Designing a small binder for TonB

How can a small protein grip a surface that mixes oily side chains, positive charges and exposed backbone? That is the problem at this site on TonB, an energy transducer from Burkholderiales. Its strands and loops offer leucines and valines to cover, alongside arginines and peptide groups that need polar partners or water.

The target sequence, which may be one domain of the protein, is: MKIRRIVLLACCAVAACSTPTPGGKKGDEVGKKSDERVGSSNSLTLNGYKRELAQHLCGRNASKVYAERPQALLRSVIVLKYSMNGEGKLLRSEVLRSNHDKVTENIALASISNAAPFPKPSSLLVKNGKLEITETWLFNDDGRFQLRTIAQPQMSE

The starting binder, 80 residues long with three helices, is: EEEESSEGLTEEEREARLKRRTRRQLRIAIRRKGGLSLSPELRKRIVDNSFVYIAGEFDNLDLVTNEDIQNRLLEILDSL

The two are predicted to dock like this:
């Protein structure tokens, strides 16, 4: 068991690159780190925006994300609720439900902070200047996570 | 605490009910697998883990079926 740490965790980094709309045109050779832009989301539905958010979160936290299927009995399952303004700036985050593993709770909260600001949400999703998102962190025993939105990309609501 | 035409069940009550259902379904799943001998701590961990996982997948907990619960529990039990 202890030798398989080398399983990839590049998955989320790739997801972050899936929507590159670089303003410049100076060669998009791989490895272009530049103008990491957060951009605006084109998603008109909450589910579509949540998918973009999950990819964005994974990209900004790539070293703490695992790519293989989640363990059946996870170390912890953490549900967070967080809010942003119409510009994608983080306003608040909090633990909604948890297995009370403080270490992984803190990792999940930090992963949201590390990824702010977010892609600008469609004004159709913003209510009274705010948009609330709920997301679930699925932690393996090694303290790395996968987001539920990534783990089940094909499930309908 | 009950914005949506609900009839007197709060979200907290729905969650508590789902957790009780999960405990009952775990007992059933254990019997189906031949009566596994699991410590009380492991049983509690399985229930708590499964409950949080399932509750995070549904916007309306009333839509959770016993089959949804069984599928999650059996995935865990098969991994032990």
């Amino acid at each position: 068991m202890k030798i398989r740490r080398i399983v990839l965790l590049a998955c989320c980094a790739v997801a972050a690159c899936s929507t590159p709309t670089p303003g410049g045109k100076k060669g998009d050779e791989v490895g272009k780190k530049s103008d990491e832009r957060v951009g605006s989301s084109n998603s008109l539905t909450l589910n579509g925006y949540k998918r973009e958010l999950a990819q964005h979160l994974c990209g900004r936290n790539a070293s703490k994300v695992y790519a293989e299927r989640p363990q059946a009995l996870l170390r912890s399952v953490i549900v967070l609720k967080y809010s942003m303004n119409g510009e994608g700036k983080l306003l608040r985050s909090e633990v909604l439900r948890s297995n009370h593993d403080k270490v992984t709770e803190n990792i999940a909260l930090a992963s949201i902070s590390n990824a702010a600001p977010f892609p600008k949400p469609s004004s159709l999703l913003v209510k009274n200047g705010k948009l609330e998102i709920t997301e679930t962190w699925l932690f393996n025993d090694d303290g790395r996570f996968q987001l539920r939105t990534i783990a089940q990309p094909q499930m309908s609501e | 605490e009950e914005e949506e035409s609900s009839e007197g069940l709060t979200e907290e009550e729905r969650e508590a009910r789902l957790k009780r259902r999960t405990r009952r379904q775990l007992r059933i799943a254990i019997r189906r697998k031949g009566g596994l001998s699991l410590s009380p701590e492991l049983r509690k961990r399985i229930v708590d883990n499964s409950f949080v996982y399932i509750a995070g997948e549904f916007d309306n907990l009333d839509l959770v079926t016993n089959e949804d619960i069984q599928n999650r529990l059996l995935e865990i039990l098969d991994s032990l």

All structures and changes in binding described here are a computer model's predictions, not measurements. Each variant makes two mutations in the best binder so far, called the template, so neither mutation can take sole credit or blame.

What do Glu15Pro and Val52Ala do? Glu15, in the binder's first helix, forms a salt bridge with target Arg97, while Val52, in the second, rests against target Val77 and Arg97. The pair is predicted to be harmful, and the template stays. The variant cannot be placed reliably, but proline removes the charge and may disturb the helix, while alanine offers less nonpolar surface.

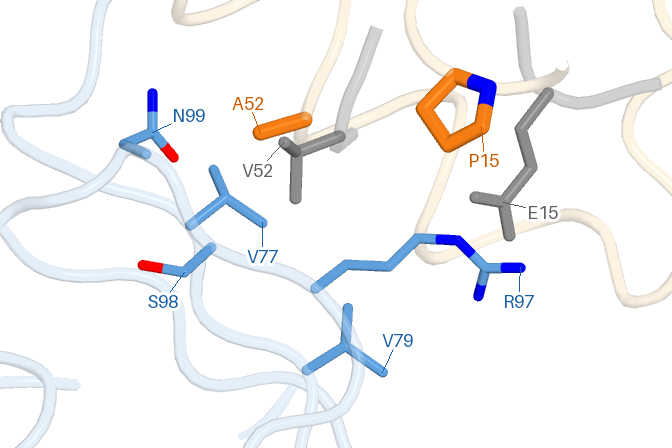
Glu15Pro and Val52Ala near target Val77 and Arg97, with old side chains gray, new ones orange and target residues blue. Dashes in these pictures mark polar contacts in a single prediction; the text goes by what most predictions agree on, which may be fewer bonds.

How does the second helix respond to Asn49Trp and Val52His? Asn49 lies against target Leu73 and hydrogen bonds to the Leu74 backbone, one turn from the binder's Val52. The result is a large predicted loss. No trustworthy arrangement emerges, though two rings may be too bulky here.

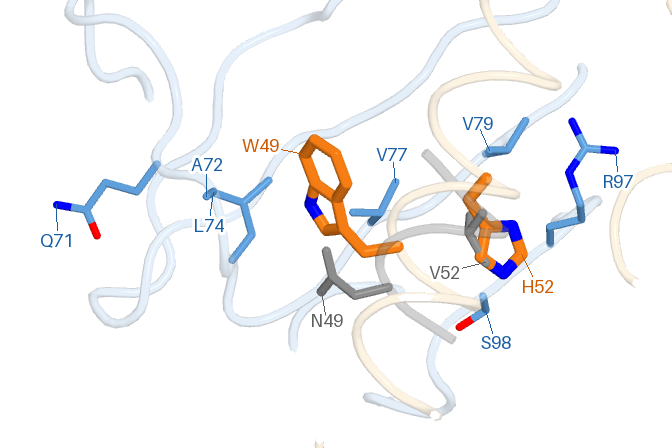
Asn49Trp and Val52His with target Leu74, Val77 and Arg97.

What about Thr22Val and Glu75Leu? Thr22, in the first helix, has no lasting target contact, and Glu75, in the third, only grazes target Arg69 and Ala72. This combination is predicted to be helpful and becomes the template. Val22 stays off the interface, while Leu75 meets target Gln154 and Met155. The added nonpolar contact may help, although binder Arg72 loses its hydrogen bond to the backbone of target Ala72.

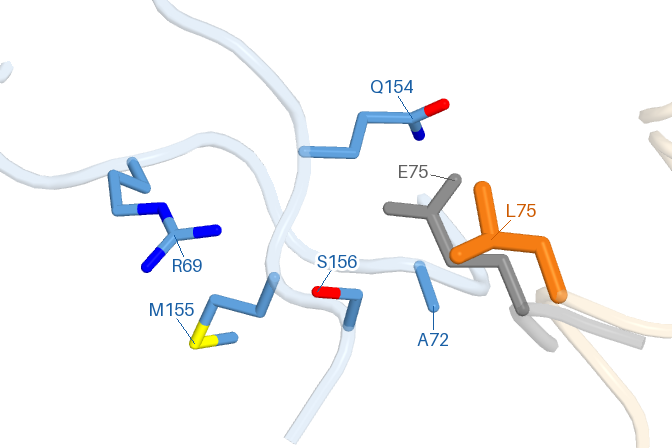
Glu75Leu with target Arg69, Ala72, Gln154 and Met155.

What follows from Gly56Met and Ser79Val? The backbone of Gly56, in the second helix, hydrogen bonds to target Arg148, and Ser79, in the third, brushes target Ala72 and Leu73. The mutations are predicted to be deleterious and are dropped. Met56 reaches target Val79, Thr136 and Arg148, and the binder's new valine meets target Ala72. Losing the backbone bond may outweigh these additions.

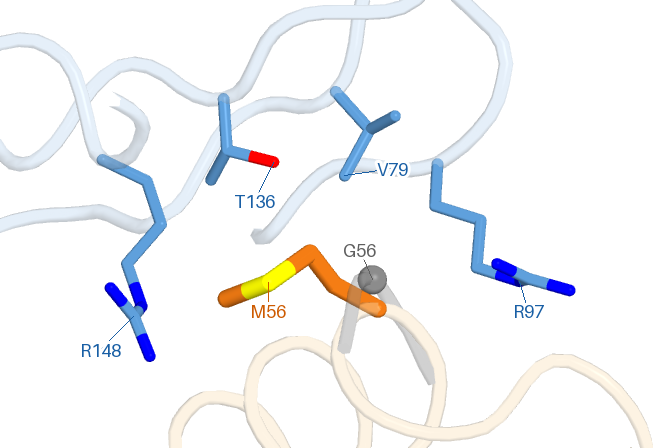
Gly56Met with target Val79, Thr136 and Arg148.

How does Val52Ala fare alongside Glu11Arg? Glu11, in the first helix, forms a salt bridge with target Arg97, and Val52 now touches target Val77, Arg97 and Ser98. The pair is predicted to be very harmful. Arg11 puts a positive charge beside target Arg97, and Ala52 reaches only target Val77. Repulsion and poorer packing probably both contribute.

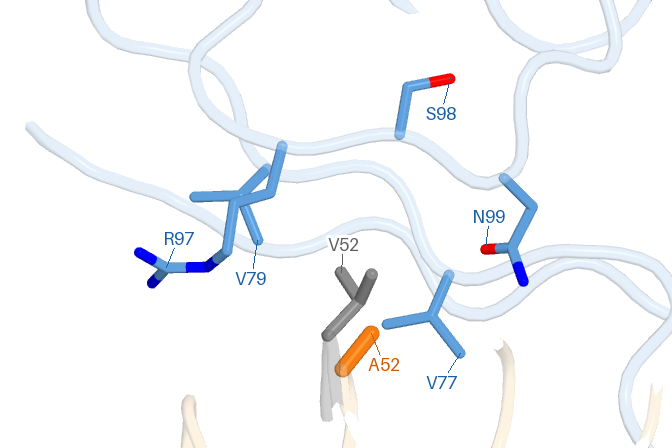
Val52Ala with target Val77, Arg97 and Ser98.

What happens with Ala55Gly and Glu57Ala in the second helix? Ala55 sits against target Arg97, and Glu57 against target Arg148. There is a predicted gain, and both mutations are carried forward. The Gly55 backbone hydrogen bonds to target Arg97, while Ala57 hardly reaches target Arg148. Binder Gly56 loses its bond to that arginine, but the backbone of binder Asp48 gains one to target Asn99, and binder Tyr53 meets target Val77. Smaller side chains may let the helix settle more snugly.

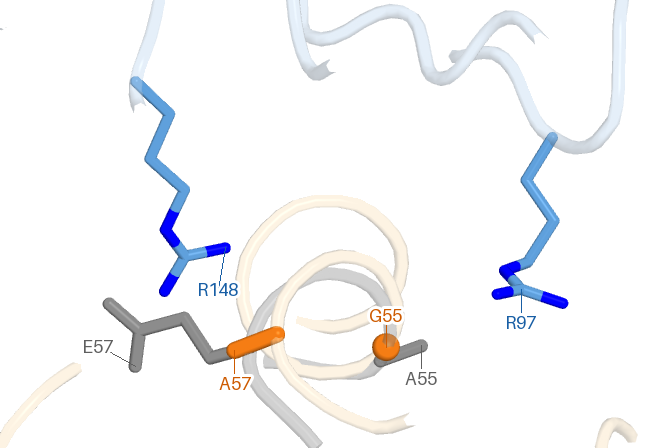
Ala55Gly and Glu57Ala with target Arg97 and Arg148.

What is the effect of Leu75Tyr and Ile76Phe in the third helix? Leu75 touches target Ala72 and Gln154, and Ile76 touches target Leu73. A large loss is predicted, so the template stands. Tyr75 hydrogen bonds to the backbone of target Pro70, and Phe76 covers target Ala72 and Leu73. However, binder Ile46 and Asn49 leave target Leu73, and binder Tyr53 leaves target Val77, suggesting that the rings disturb the second helix's fit.

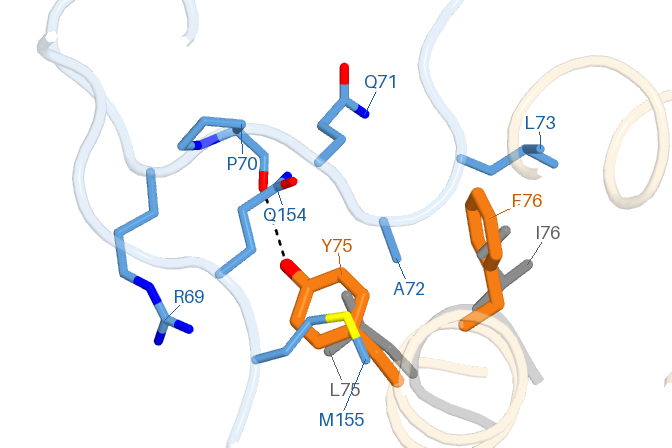
Leu75Tyr and Ile76Phe with target Pro70, Ala72, Leu73 and Gln154.

Where do Glu11Leu and Leu75Glu lead? Glu11 pairs with target Arg97, and Leu75 lies against target Ala72 and Gln154. The variant is predicted to be beneficial and becomes the template, restoring the original Glu75. Leu11 only skims target Leu96 and Arg97, Glu75 skims target Ala72, and binder Arg72 loses a hydrogen bond to target Gln154. The contacts do not explain the gain, but neither the Glu11 salt bridge nor Leu75 appears essential.

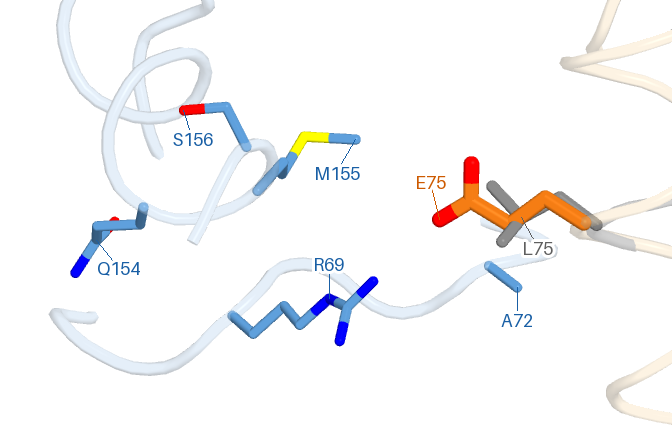
Leu75Glu with target Ala72, Gln154 and Met155.

How do Val52Phe and Arg72Tyr affect the interface? Val52 lies against target Val77, Arg97 and Ser98, and binder Arg72, in the third helix, again bonds to the backbone of target Ala72. The pair is predicted to be strongly deleterious. Phe52 extends to target Asn99, while Tyr72 finds no steady partner. Binder Asp48 loses its bond to target Asn99, and binder Ile46 and Asn49 leave target Leu73, so the ring at 52 may be displacing its helix.

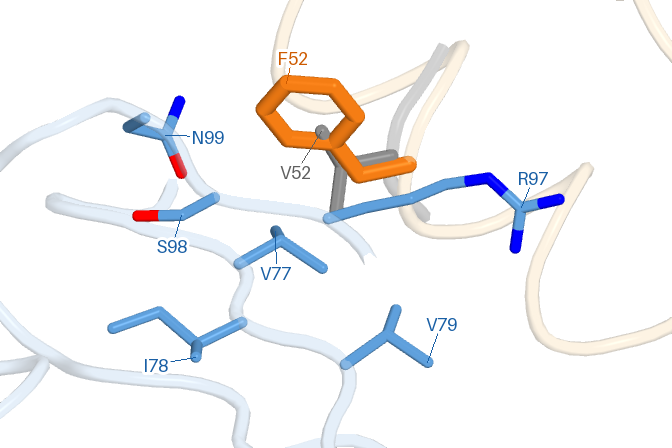
Val52Phe with target Val77, Arg97, Ser98 and Asn99.

What comes of Leu11Phe and Glu15Val? Leu11 lightly touches target Leu96 and Arg97, and Glu15 holds its salt bridge to that arginine. The outcome is a large predicted loss. Both new side chains lie against target Arg97, but neither can balance its charge, which is the likely cost.

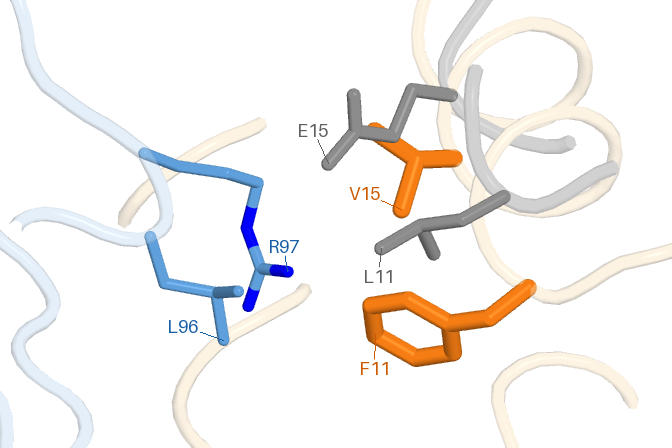
Leu11Phe and Glu15Val with target Leu96 and Arg97.

What about Val52Thr and Gly56Ala? Val52 contacts target Val77, Arg97 and Ser98, and Gly56 now just grazes target Val79, Arg97, Thr136 and Arg148. Together they are predicted to be very harmful. Both positions keep their neighbours, although binder Glu15 stops pressing against target Arg97. The contacts explain little; burying a hydroxyl at 52 or adding a methyl at 56 may be costly.

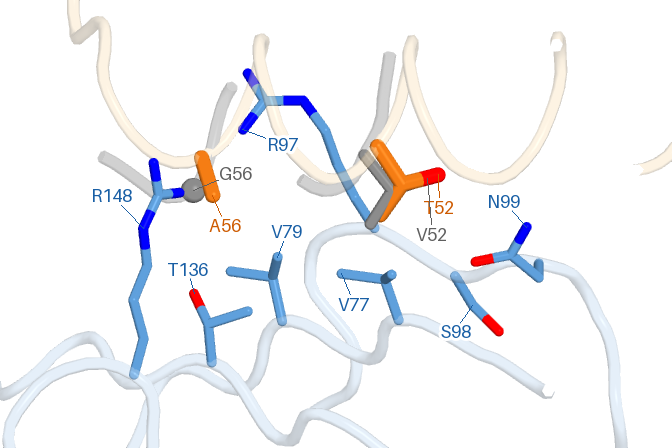
Val52Thr and Gly56Ala with target Val77, Val79, Arg97 and Arg148.

How do Arg45Asn and Val52Lys fare? Arg45, in the second helix, lies along target Leu73 and bonds to the Leu74 backbone, while Val52 sits by target Val77 and Arg97. The model predicts a large loss, and it cannot settle on a placement. Asparagine may be too short for arginine's job, and lysine would bring positive charge near target Arg97.

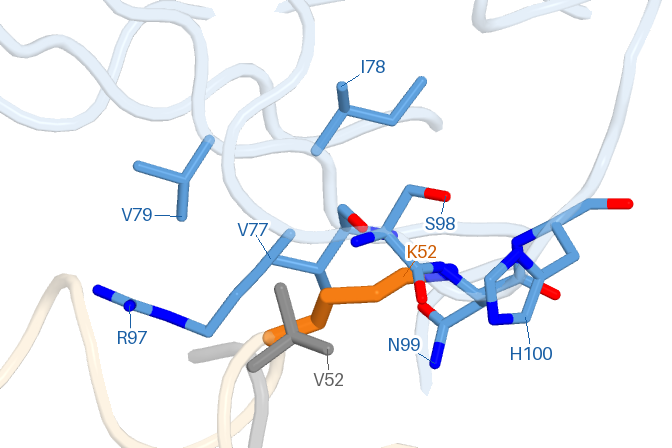
Val52Lys, with the variant laid onto the earlier design's pose, near target Val77 and Arg97.

What do Glu15Ile and Leu61Gln change? Glu15 pairs with target Arg97, which Leu61 brushes from a binder loop. This variant is predicted to be strongly deleterious. Neither new residue holds a target contact, binder Val52 leaves target Ser98, and binder Tyr53 leaves target Val77 and Arg148. Losing the salt bridge again plausibly contributes.

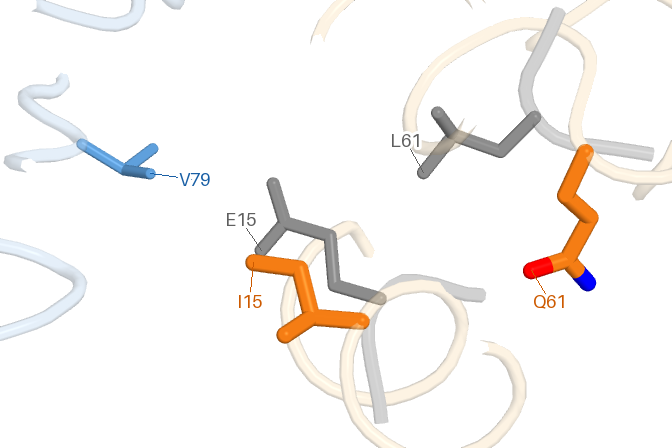
Glu15Ile and Leu61Gln, with the old binder laid onto the new pose and target Val79 drawn.

What happens with Leu42Ile and Asn49Met in the second helix? Leu42 grazes target Leu73, while Asn49 touches it and bonds to the backbone of target Leu74. A large predicted loss follows. Ile42 has no steady contact, and Met49 spreads over target Leu73, Leu74 and Val77 without the hydrogen bond. Extra nonpolar contact seems a poor substitute for asparagine's amide.

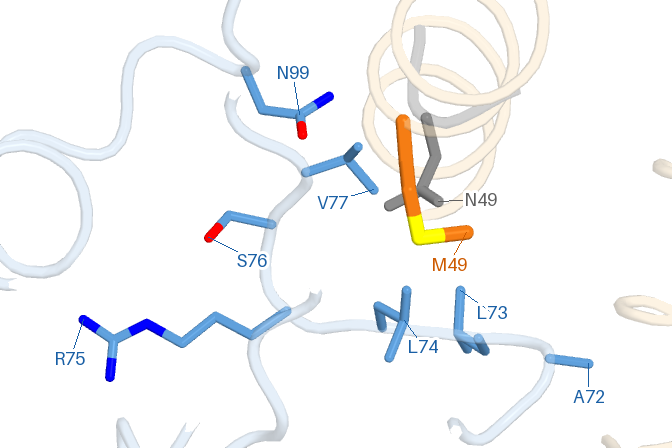
Asn49Met with target Leu73, Leu74 and Val77.

What is the effect of Ile46Phe and Leu61Asp? Ile46, in the second helix, rests on target Leu73, and Leu61 skims target Arg97. The pair is predicted to be very harmful. With the binder's position uncertain, one can only suggest that the ring crowds target Leu73 or that the loop needs its leucine.

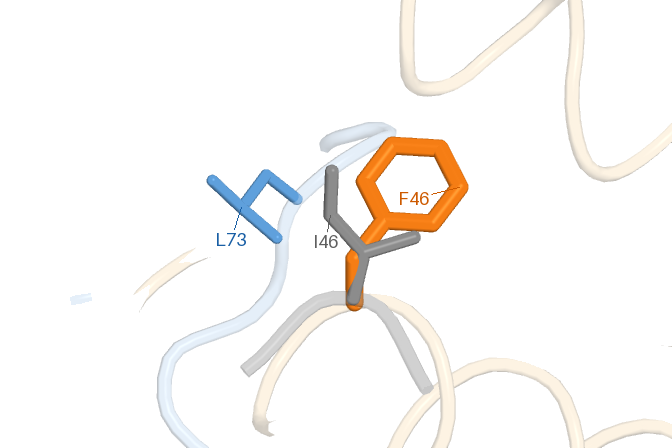
Ile46Phe with target Leu73.

How does Leu61Gln behave with Gly56Ser? Both original residues lightly touch target Arg97, and Gly56 also borders target Val79, Thr136 and Arg148. The predicted loss is large, and no dependable complex emerges. Methionine, alanine and serine at 56 all appear in losing variants, so space there may be tight.

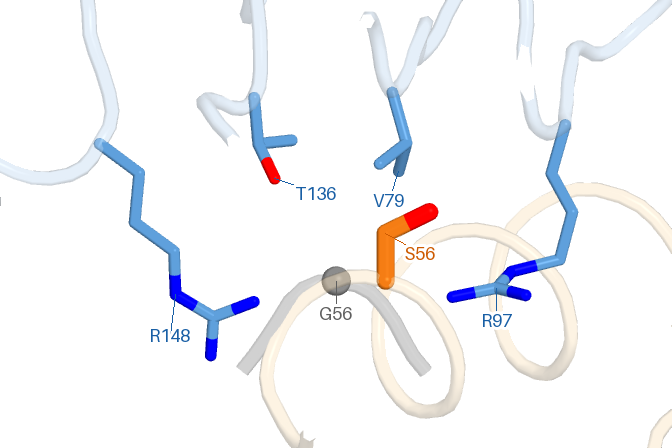
Gly56Ser, with the variant laid onto the earlier design's pose, near target Val79, Arg97, Thr136 and Arg148.

What results from Leu11Ser and Ser79Arg? Leu11 grazes target Leu96 and Arg97, and Ser79 grazes target Ala72. The pair is predicted to be neutral, and the template is kept. Ser11 has no steady contact, while Arg79 meets target Arg69 and Ala72 and bonds to the Pro70 backbone. Like charge near target Arg69 may offset this, as may binder Tyr53 and Ile76 leaving target Val77 and Leu73, respectively.

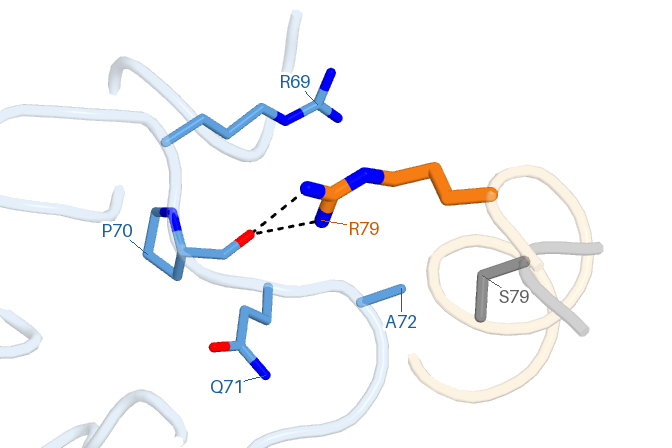
Ser79Arg with target Arg69, Pro70 and Ala72.

What do Ile54Arg and Arg72Ile do? Ile54, in the second helix, has no lasting target contact, whereas binder Arg72 bonds to the backbone of target Ala72. The mutations are predicted to be strongly deleterious. The binder shifts, with Arg54 reaching target Gln154 and the Met155 backbone, and Ile72 finding no partner. Binder Lys19 comes near the like charge of target Arg97, and binder Asp48 loses its bond to target Asn99. The new contacts seem to come at the expense of the established fit.

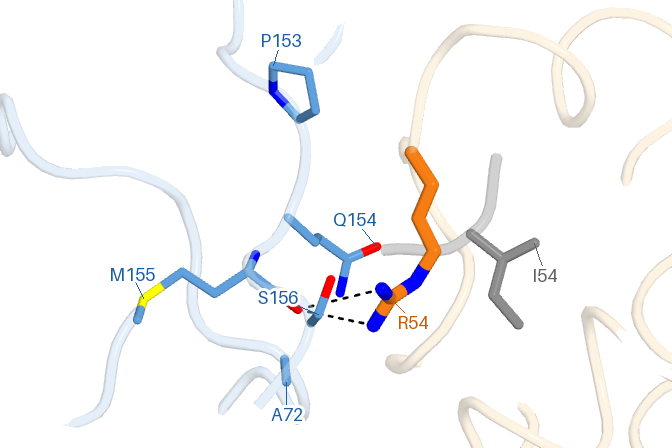
Ile54Arg, with the old binder laid onto the new pose, near target Gln154 and Met155.

The best design carries Glu11Leu, Thr22Val, Ala55Gly and Glu57Ala. It has a confidently modelled interface and is predicted to bind far better than the starting binder.

Its sequence is: EEEESSEGLTLEEREARLKRRVRRQLRIAIRRKGGLSLSPELRKRIVDNSFVYIGGAFDNLDLVTNEDIQNRLLEILDSL

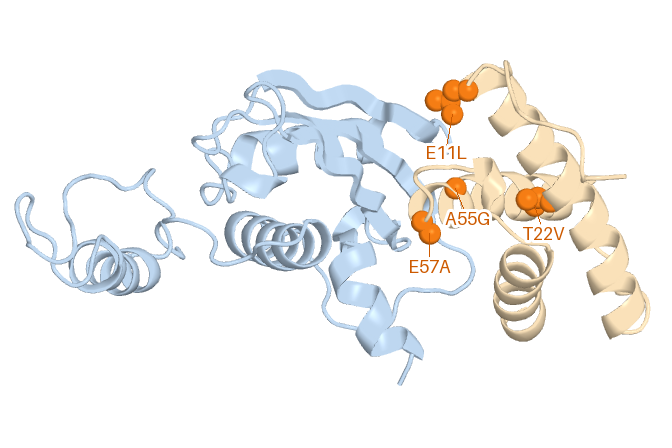
The final complex, with the target pale blue, the binder pale orange and side chains that differ from the start as orange spheres.

Although paired mutations leave individual roles uncertain, the predictions favor a second helix fitted closely to the target. At one end, binder Arg45, Ile46 and Asn49 gather around target Leu73, joined by Ile76 from the third helix. These positions suit aliphatic side chains at 46 and 76, and hydrogen bond donors at 45, 49 and 72 for the backbone of target Leu74 and Ala72. Further along, they favor a compact, nonpolar Val52 against target Val77, Arg97 and Ser98, with binder Tyr53 covering target Val77, Leu138 and Arg148. Small residues at binder positions 55 to 57 are preferred. Target Arg97 is best served by the negative charge of binder Glu15, the ring of Phe51 and the backbone of Gly55.

The predictions disfavor positive charge near target Arg97, new rings at binder positions 46, 49, 52 or 76, and polar replacements for binder Leu61. Above all, they warn against adding contacts at the edge if doing so disturbs the fit around target Leu73, Val77 and Arg97.